# Recognition of a PadR Regulator by a Helical Minibinder

A surface that mixes aromatic rings, charged side chains and exposed backbone poses a chemical problem: a partner must cover the nonpolar groups without stranding the polar ones away from water. The site studied here, on a PadR-family transcriptional regulator, spread such groups across helices, strands and loops. All structures and binding effects described below were inferred by computation, not observed in experiments.

Target sequence: MYLAKRDNGEDRWEAQLRKGALEMAILATLWQSKAYGLEIIRTLEERSQLVLAEGTIYPILSRLKEDAFLTSEWVEADAGHPRKYYALTKAGRERLQKMAEAWVDFSRNLSRLVAPVLSKKELPQ

Starting binder, 63 residues: SPDSISFEELEDRLDAEDREEFWEALFVFERLRDEITDGDAREENRRAFYAMKRYFYEKIQSS

In silico complex, binder last:
């Protein structure tokens, strides 16, 4: 899906929102299996429509690894160059579950707060 | 040496700016590998990948 660029402060707010969810989303892509960087990016776009500029994922993966939420491994291939795979650690799985629970609760509560703003039924003026 | 250093050690020794440059190059190579089906092109890509490794090894030598 192509996302049109927003103007002024709305773009900034939306960027901050996406940034806040991004680490949880990246960890979630690794829940079922390990993956290499490009594979993670493709999964994010396909399953969550989060689009990352090329190469922006690697500083995040590095930080998550430094925090011990991920491990990585360079895997040789029978043909071609090696790939760097990332996988969740036990701590990473626990962190992800906590993040997901917090996110669901946060988003549910906030949705209730904004529901009146989103009401589209306007009676005759 | 550039032939014996592991990719993990190379990444750890690069400074932050050079490491980001390395990751950008890695991304390009990952895309190319997925698209290449010809054996000669695949071997050329592998050689280029290791030339990239040597390039970054020289950066840690000069820092």

Each mutation was made in the binder and judged against the running best, initially this starting design.

## 1. Phe27Ile

Phe27, in the binder's second helix, lay against target Leu38, Ile41, Glu54 and Tyr58. With isoleucine, computed binding went up, and the mutation was kept. Ile27 touched only target Glu54 and Tyr58, while binder Glu30 also reached that tyrosine. The smaller side chain may have eased crowding between the helices.

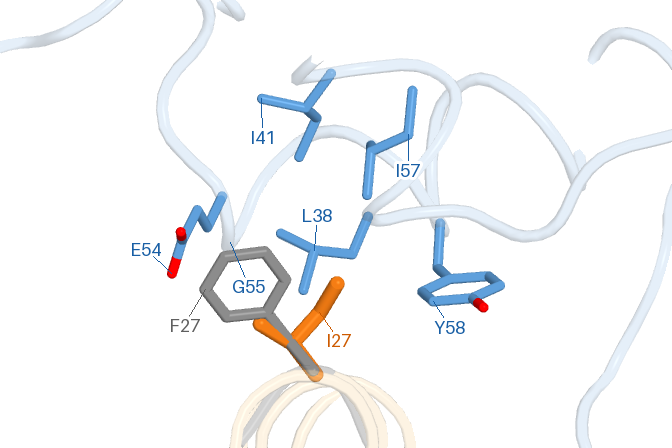
Phe27Ile near target Leu38, Ile41, Glu54 and Tyr58, with the old side chain gray, the new one orange and target residues blue. These views use one predicted model apiece and draw its polar contacts as dashes; a bond that most other predictions lack is treated as absent in the text.

## 2. Tyr50Trp

In the binder's third helix, Tyr50 rested on target Pro82. The tryptophan variant was a poorer predicted binder and was dropped. Trp50 still met the proline, but binder Arg42 lost touch with target Gly80, suggesting that the larger ring disturbed the fit along this loop.

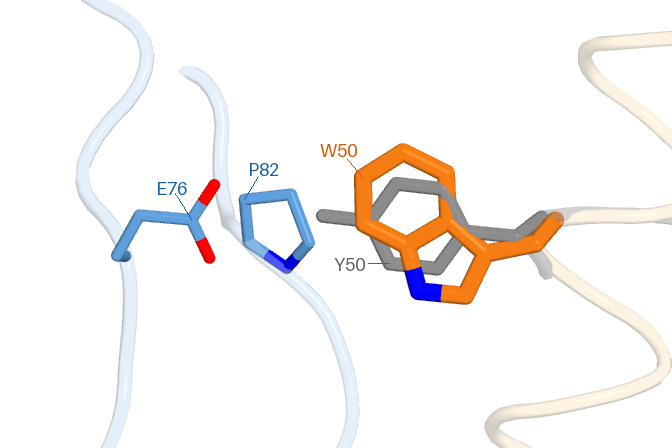
Tyr50Trp beside target Glu76 and Pro82.

## 3. Trp23Thr

Trp23, in the binder's second helix, covered target Tyr58, Pro59 and Ser62. Threonine was expected to hurt greatly, so tryptophan stayed. Thr23 reached only target Tyr58, which binder Leu26 and Glu30 no longer touched. A short polar side chain probably could not replace the broad indole surface.

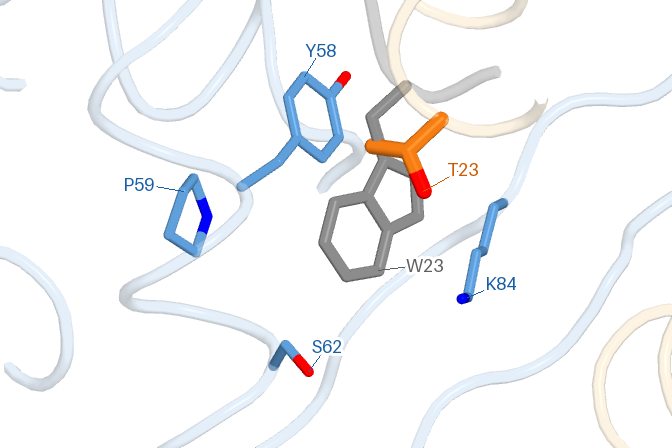
Trp23Thr with target Tyr58, Pro59 and Ser62.

## 4. Glu24Arg

The neighboring binder residue, Glu24, had no lasting contact with the target. Arginine was expected to enhance affinity and joined the running best. Arg24 merely grazed target Gly55, but binder Trp23 shifted from target Pro59 and Ser62 toward Glu54. Binder Glu8 and Glu20 also gained contact with target Trp74 and Tyr58, respectively. Reversing the charge near the target's acidic Glu54 may have favored this arrangement.

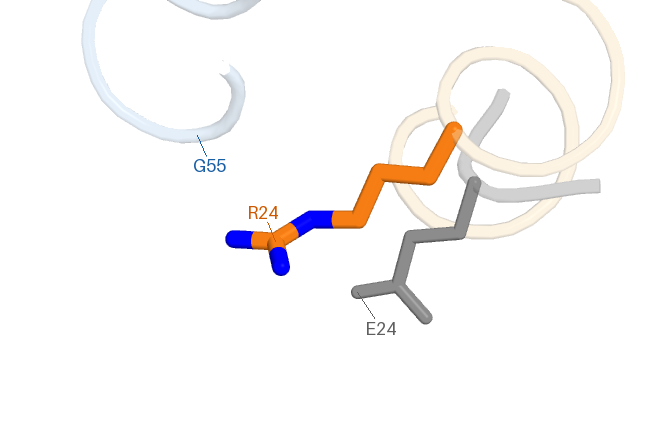
Glu24Arg near target Gly55.

## 5. Ile27Phe

Binder Ile27 now sat against target Gly37, Leu38, Ile41 and Glu54. Restoring phenylalanine sent computed binding down, and isoleucine remained. The ring gave up target Gly37 for Gly55 and Tyr58, while binder Trp23 returned to target Pro59 and Ser62. As in the first trial, a compact side chain seemed to fit better than one with wider reach.

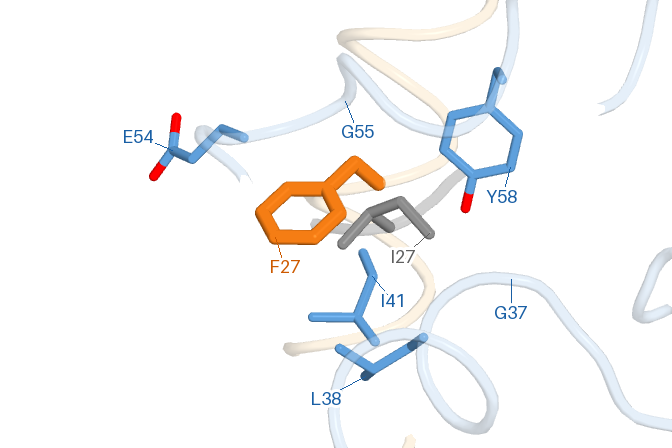
Ile27Phe among target Gly37, Leu38, Ile41, Glu54 and Tyr58.

## 6. Tyr50Arg

Binder Tyr50 still leaned on target Pro82. Replacing it with arginine gave a much poorer predicted binder, which was discarded. Arg50 found no stable partner on the target. Aromatic faces stack well on proline, and a flexible, charged chain probably offered no equivalent.

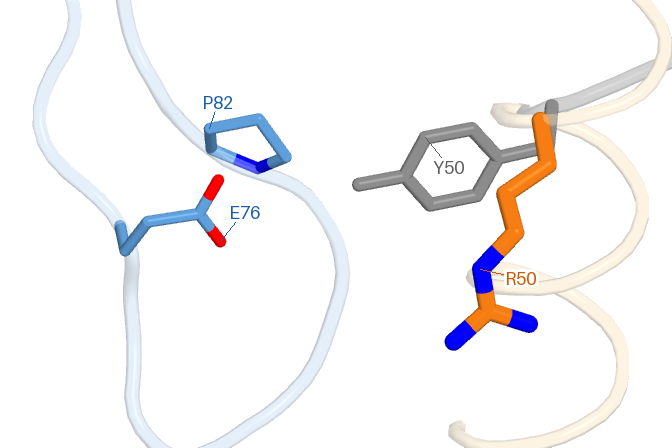
Tyr50Arg beside target Glu76 and Pro82.

## 7. Arg33Tyr

Arg33, in the binder's second helix, hydrogen-bonded to the backbone of target Ala79 and His81 and lay against His81 and the like-charged Arg83. Tyrosine was expected to reduce affinity and was not kept. Tyr33 touched target Ala79, Gly80, His81 and Arg83 but hydrogen-bonded only to Ala79. Losing the His81 bond may have outweighed any relief from repulsion.

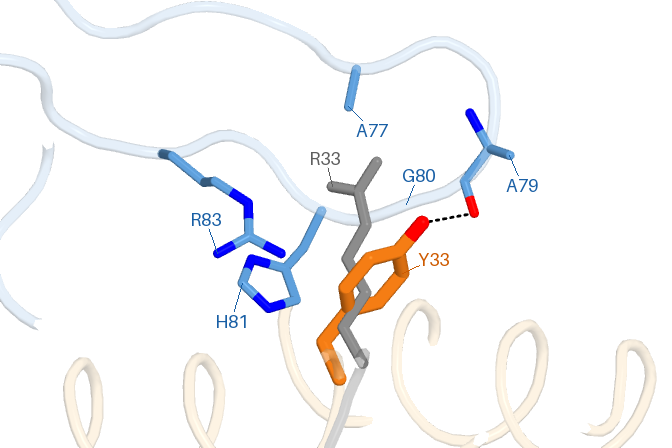
Arg33Tyr with target Ala79, Gly80, His81 and Arg83.

## 8. Glu30Asp

From the binder's second helix, Glu30 touched target Tyr36 and Leu38 and hydrogen-bonded to the latter's backbone. Aspartate made a better predicted binder and was carried forward. Asp30 preserved those contacts and added a salt bridge and a backbone hydrogen bond with target Arg83, although binder Arg31 lost its salt bridge to target Glu54. Shortening the chain by a methylene apparently let the carboxylate serve both Leu38 and Arg83.

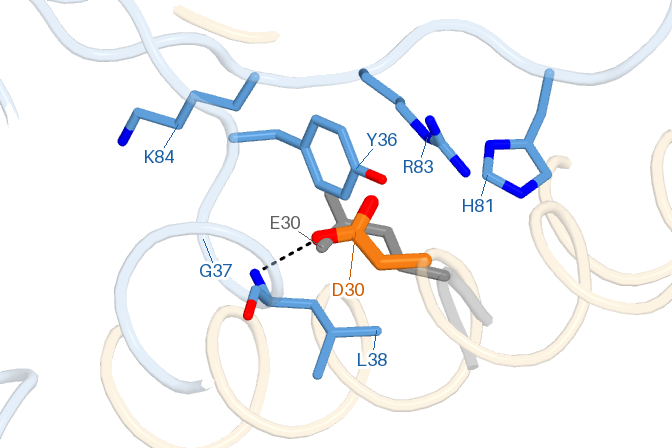
Glu30Asp among target Tyr36, Leu38 and Arg83.

## 9. Asn45Val

Asn45, in the binder's third helix, formed a hydrogen bond with target His81. Computed binding went down with valine, so asparagine was retained. Val45 only brushed the histidine, and its lack of a polar group probably accounted for the decline.

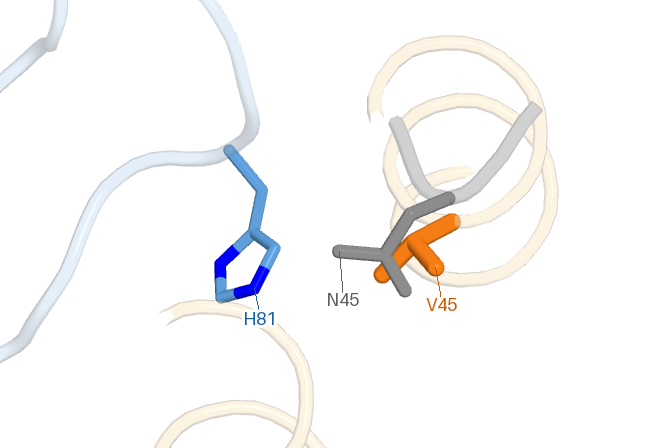
Asn45Val next to target His81.

## 10. Trp23Met

By now binder Trp23 nestled among target Glu54, Ile57, Tyr58 and Leu61 and hydrogen-bonded to Tyr86. Methionine was expected to hurt and was set aside. Met23 touched only target Tyr58 and Lys84, without the hydrogen bond. Together with the threonine result, this suggested that the site rewarded the indole's size and shape beyond simple hydrophobicity.

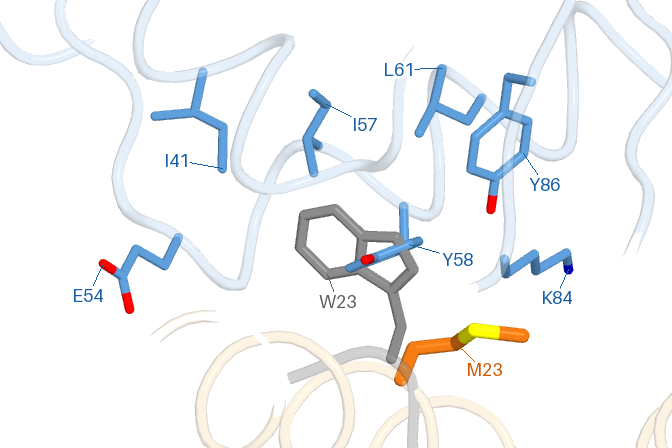
Trp23Met with target Ile57, Tyr58, Leu61, Lys84 and Tyr86.

## 11. Phe29Thr

Phe29, in the binder's second helix, engaged target His81 through packing and a backbone hydrogen bond. The threonine variant, a poorer predicted binder, was not adopted. The hydrogen bond survived but the packing did not, pointing to the phenyl ring's cover of the histidine as the useful feature.

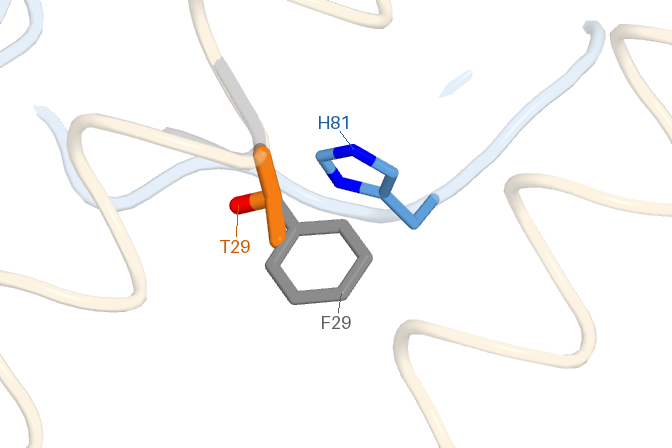
Phe29Thr next to target His81.

## 12. Arg33Tyr

This mutation recurred with Asp30 in the binder, where Arg33 still touched target His81 and Arg83 and hydrogen-bonded to the His81 backbone. Computed binding went down sharply, and arginine stayed. Tyr33 lay against target Gly80, His81 and Arg83 with no hydrogen bond to the loop, which may explain the larger penalty this time.

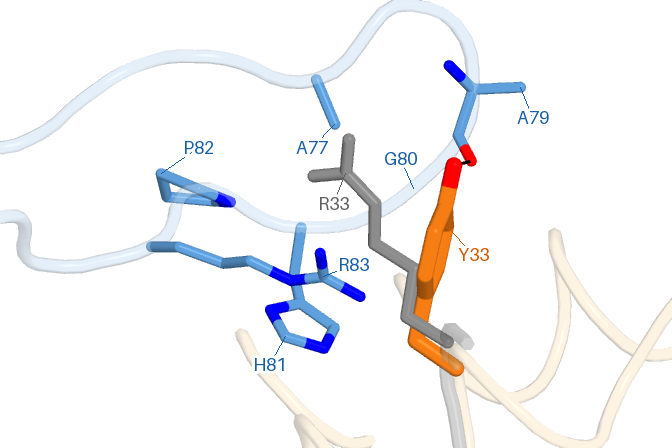
Arg33Tyr near target Gly80, His81, Pro82 and Arg83.

## 13. Asp30Leu

Binder Asp30 linked the target's Leu38 backbone to Arg83 while touching Tyr36. Leucine was expected to reduce affinity greatly and was rejected. Leu30 touched target Tyr36, His81 and Arg83 but made none of the polar bonds, and binder Phe29 lost its backbone bond to target His81. Since the two side chains have similar shapes, the missing carboxylate was the likely cause.

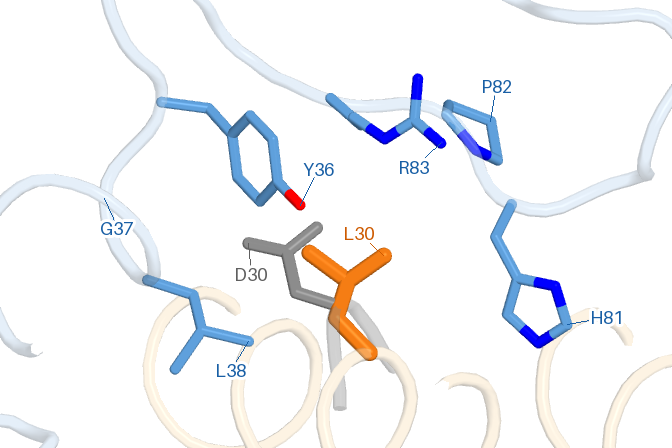
Asp30Leu among target Tyr36, Leu38, His81 and Arg83.

## 14. Arg31Trp

Arg31, in the binder's second helix, rested on target Leu38, close to the positive charge of target Arg42. Tryptophan gave a poorer predicted binder, leaving the running best unchanged. Trp31 kept the leucine contact and removed the charge conflict, while binder Trp23 lost touch with target Glu54. These contacts did not clearly explain the result.

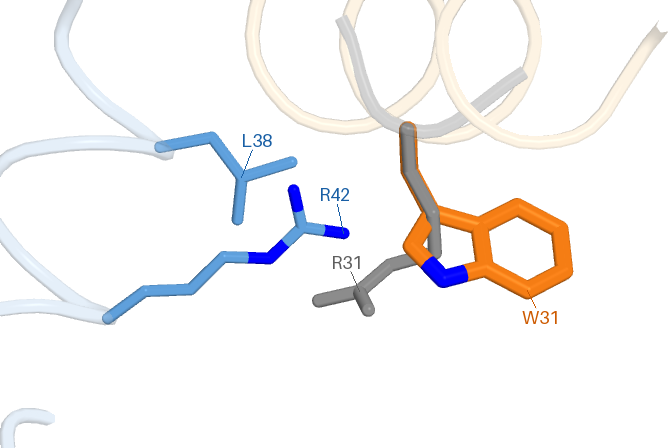
Arg31Trp beside target Leu38 and Arg42.

## 15. Arg33Ile

Binder Arg33 remained bonded to the target's His81 backbone, alongside Arg83. Isoleucine was expected to hurt severely and was dropped. Ile33 touched only target Ala79. Every replacement tried here had forfeited the His81 bond, suggesting that arginine's length and hydrogen-bond donors mattered more than the nearby like charge.

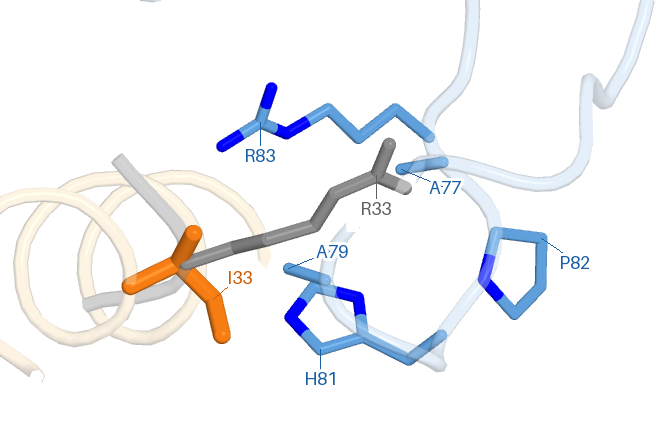
Arg33Ile with target Ala79, His81 and Arg83.

## 16. Glu20Gln

Early in the binder's second helix, Glu20 touched target Tyr58. With glutamine, computed binding was essentially unchanged, and glutamate stayed. Gln20 kept that contact and added a hydrogen bond to the backbone of target Gly55, perhaps merely replacing bonds to water.

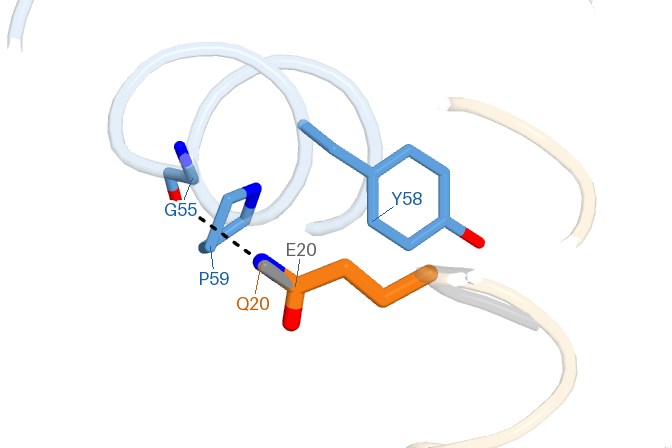
Glu20Gln near target Gly55, Tyr58 and Pro59.

## 17. Phe7Met

Phe7, in the binder's first helix, spanned target Trp74 and Pro82. Methionine was expected to make little difference and was not carried forward. Met7 retained only the tryptophan contact, so reaching the proline from this position appeared dispensable.

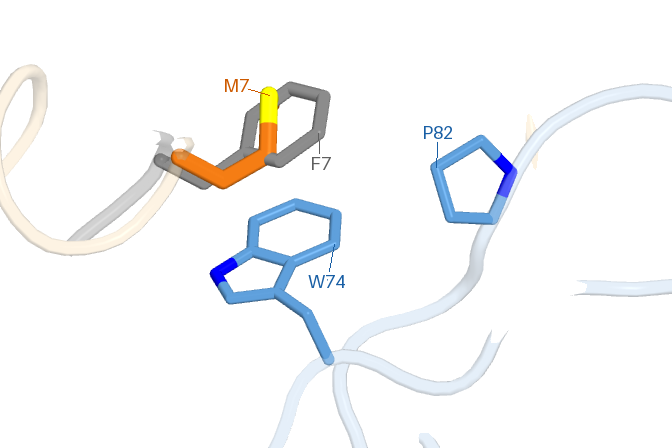
Phe7Met beside target Trp74 and Pro82.

## 18. Phe49His

From the binder's third helix, Phe49 fitted against target Trp74, His81 and Pro82. Histidine drove computed binding far down, and phenylalanine remained. His49 met only target His81, and binder Trp23 lost contact with target Glu54 and Ile57. The smaller, more polar ring probably left this cluster of rings poorly filled.

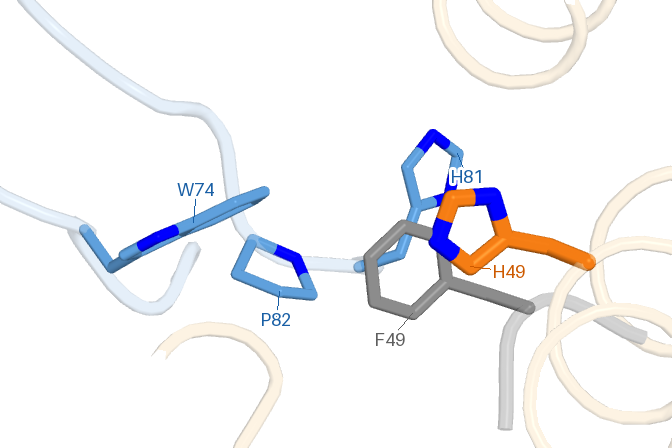
Phe49His among target Trp74, His81 and Pro82.

## What the target wants from a binder

The overall best design carried Glu24Arg/Phe27Ile/Glu30Asp. It was a far better predicted binder than the start, with a confidently modelled interface.

Final sequence: SPDSISFEELEDRLDAEDREEFWRALIVFDRLRDEITDGDAREENRRAFYAMKRYFYEKIQSS

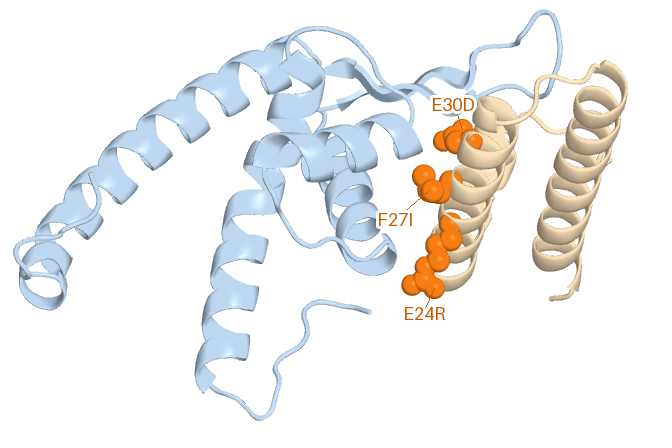
The final complex, with the target pale blue, the binder pale orange and side chains that differ from the start as orange spheres.

Against the target's helices, the predictions favored a large indole at binder position 23, compact isoleucine at 27 and arginine over glutamate at 24. At 30 they favored a short carboxylate joining the target's Leu38 backbone and Arg83.

Around target His81 and Pro82, they favored packing by binder Phe29, Phe49 and Tyr50, with hydrogen bonds from binder Arg33 and Asn45. Binder Glu11 and Asp34 formed modelled salt bridges but went untested, while positions 7 and 20 each tolerated a conservative change.

The predictions weighed most heavily against a small side chain at 23, a nonpolar one at 30, loss of the backbone hydrogen bonding from 33, histidine at 49 and arginine at 50. Extra aromatic bulk at 27, 31 or 50 was also disfavored.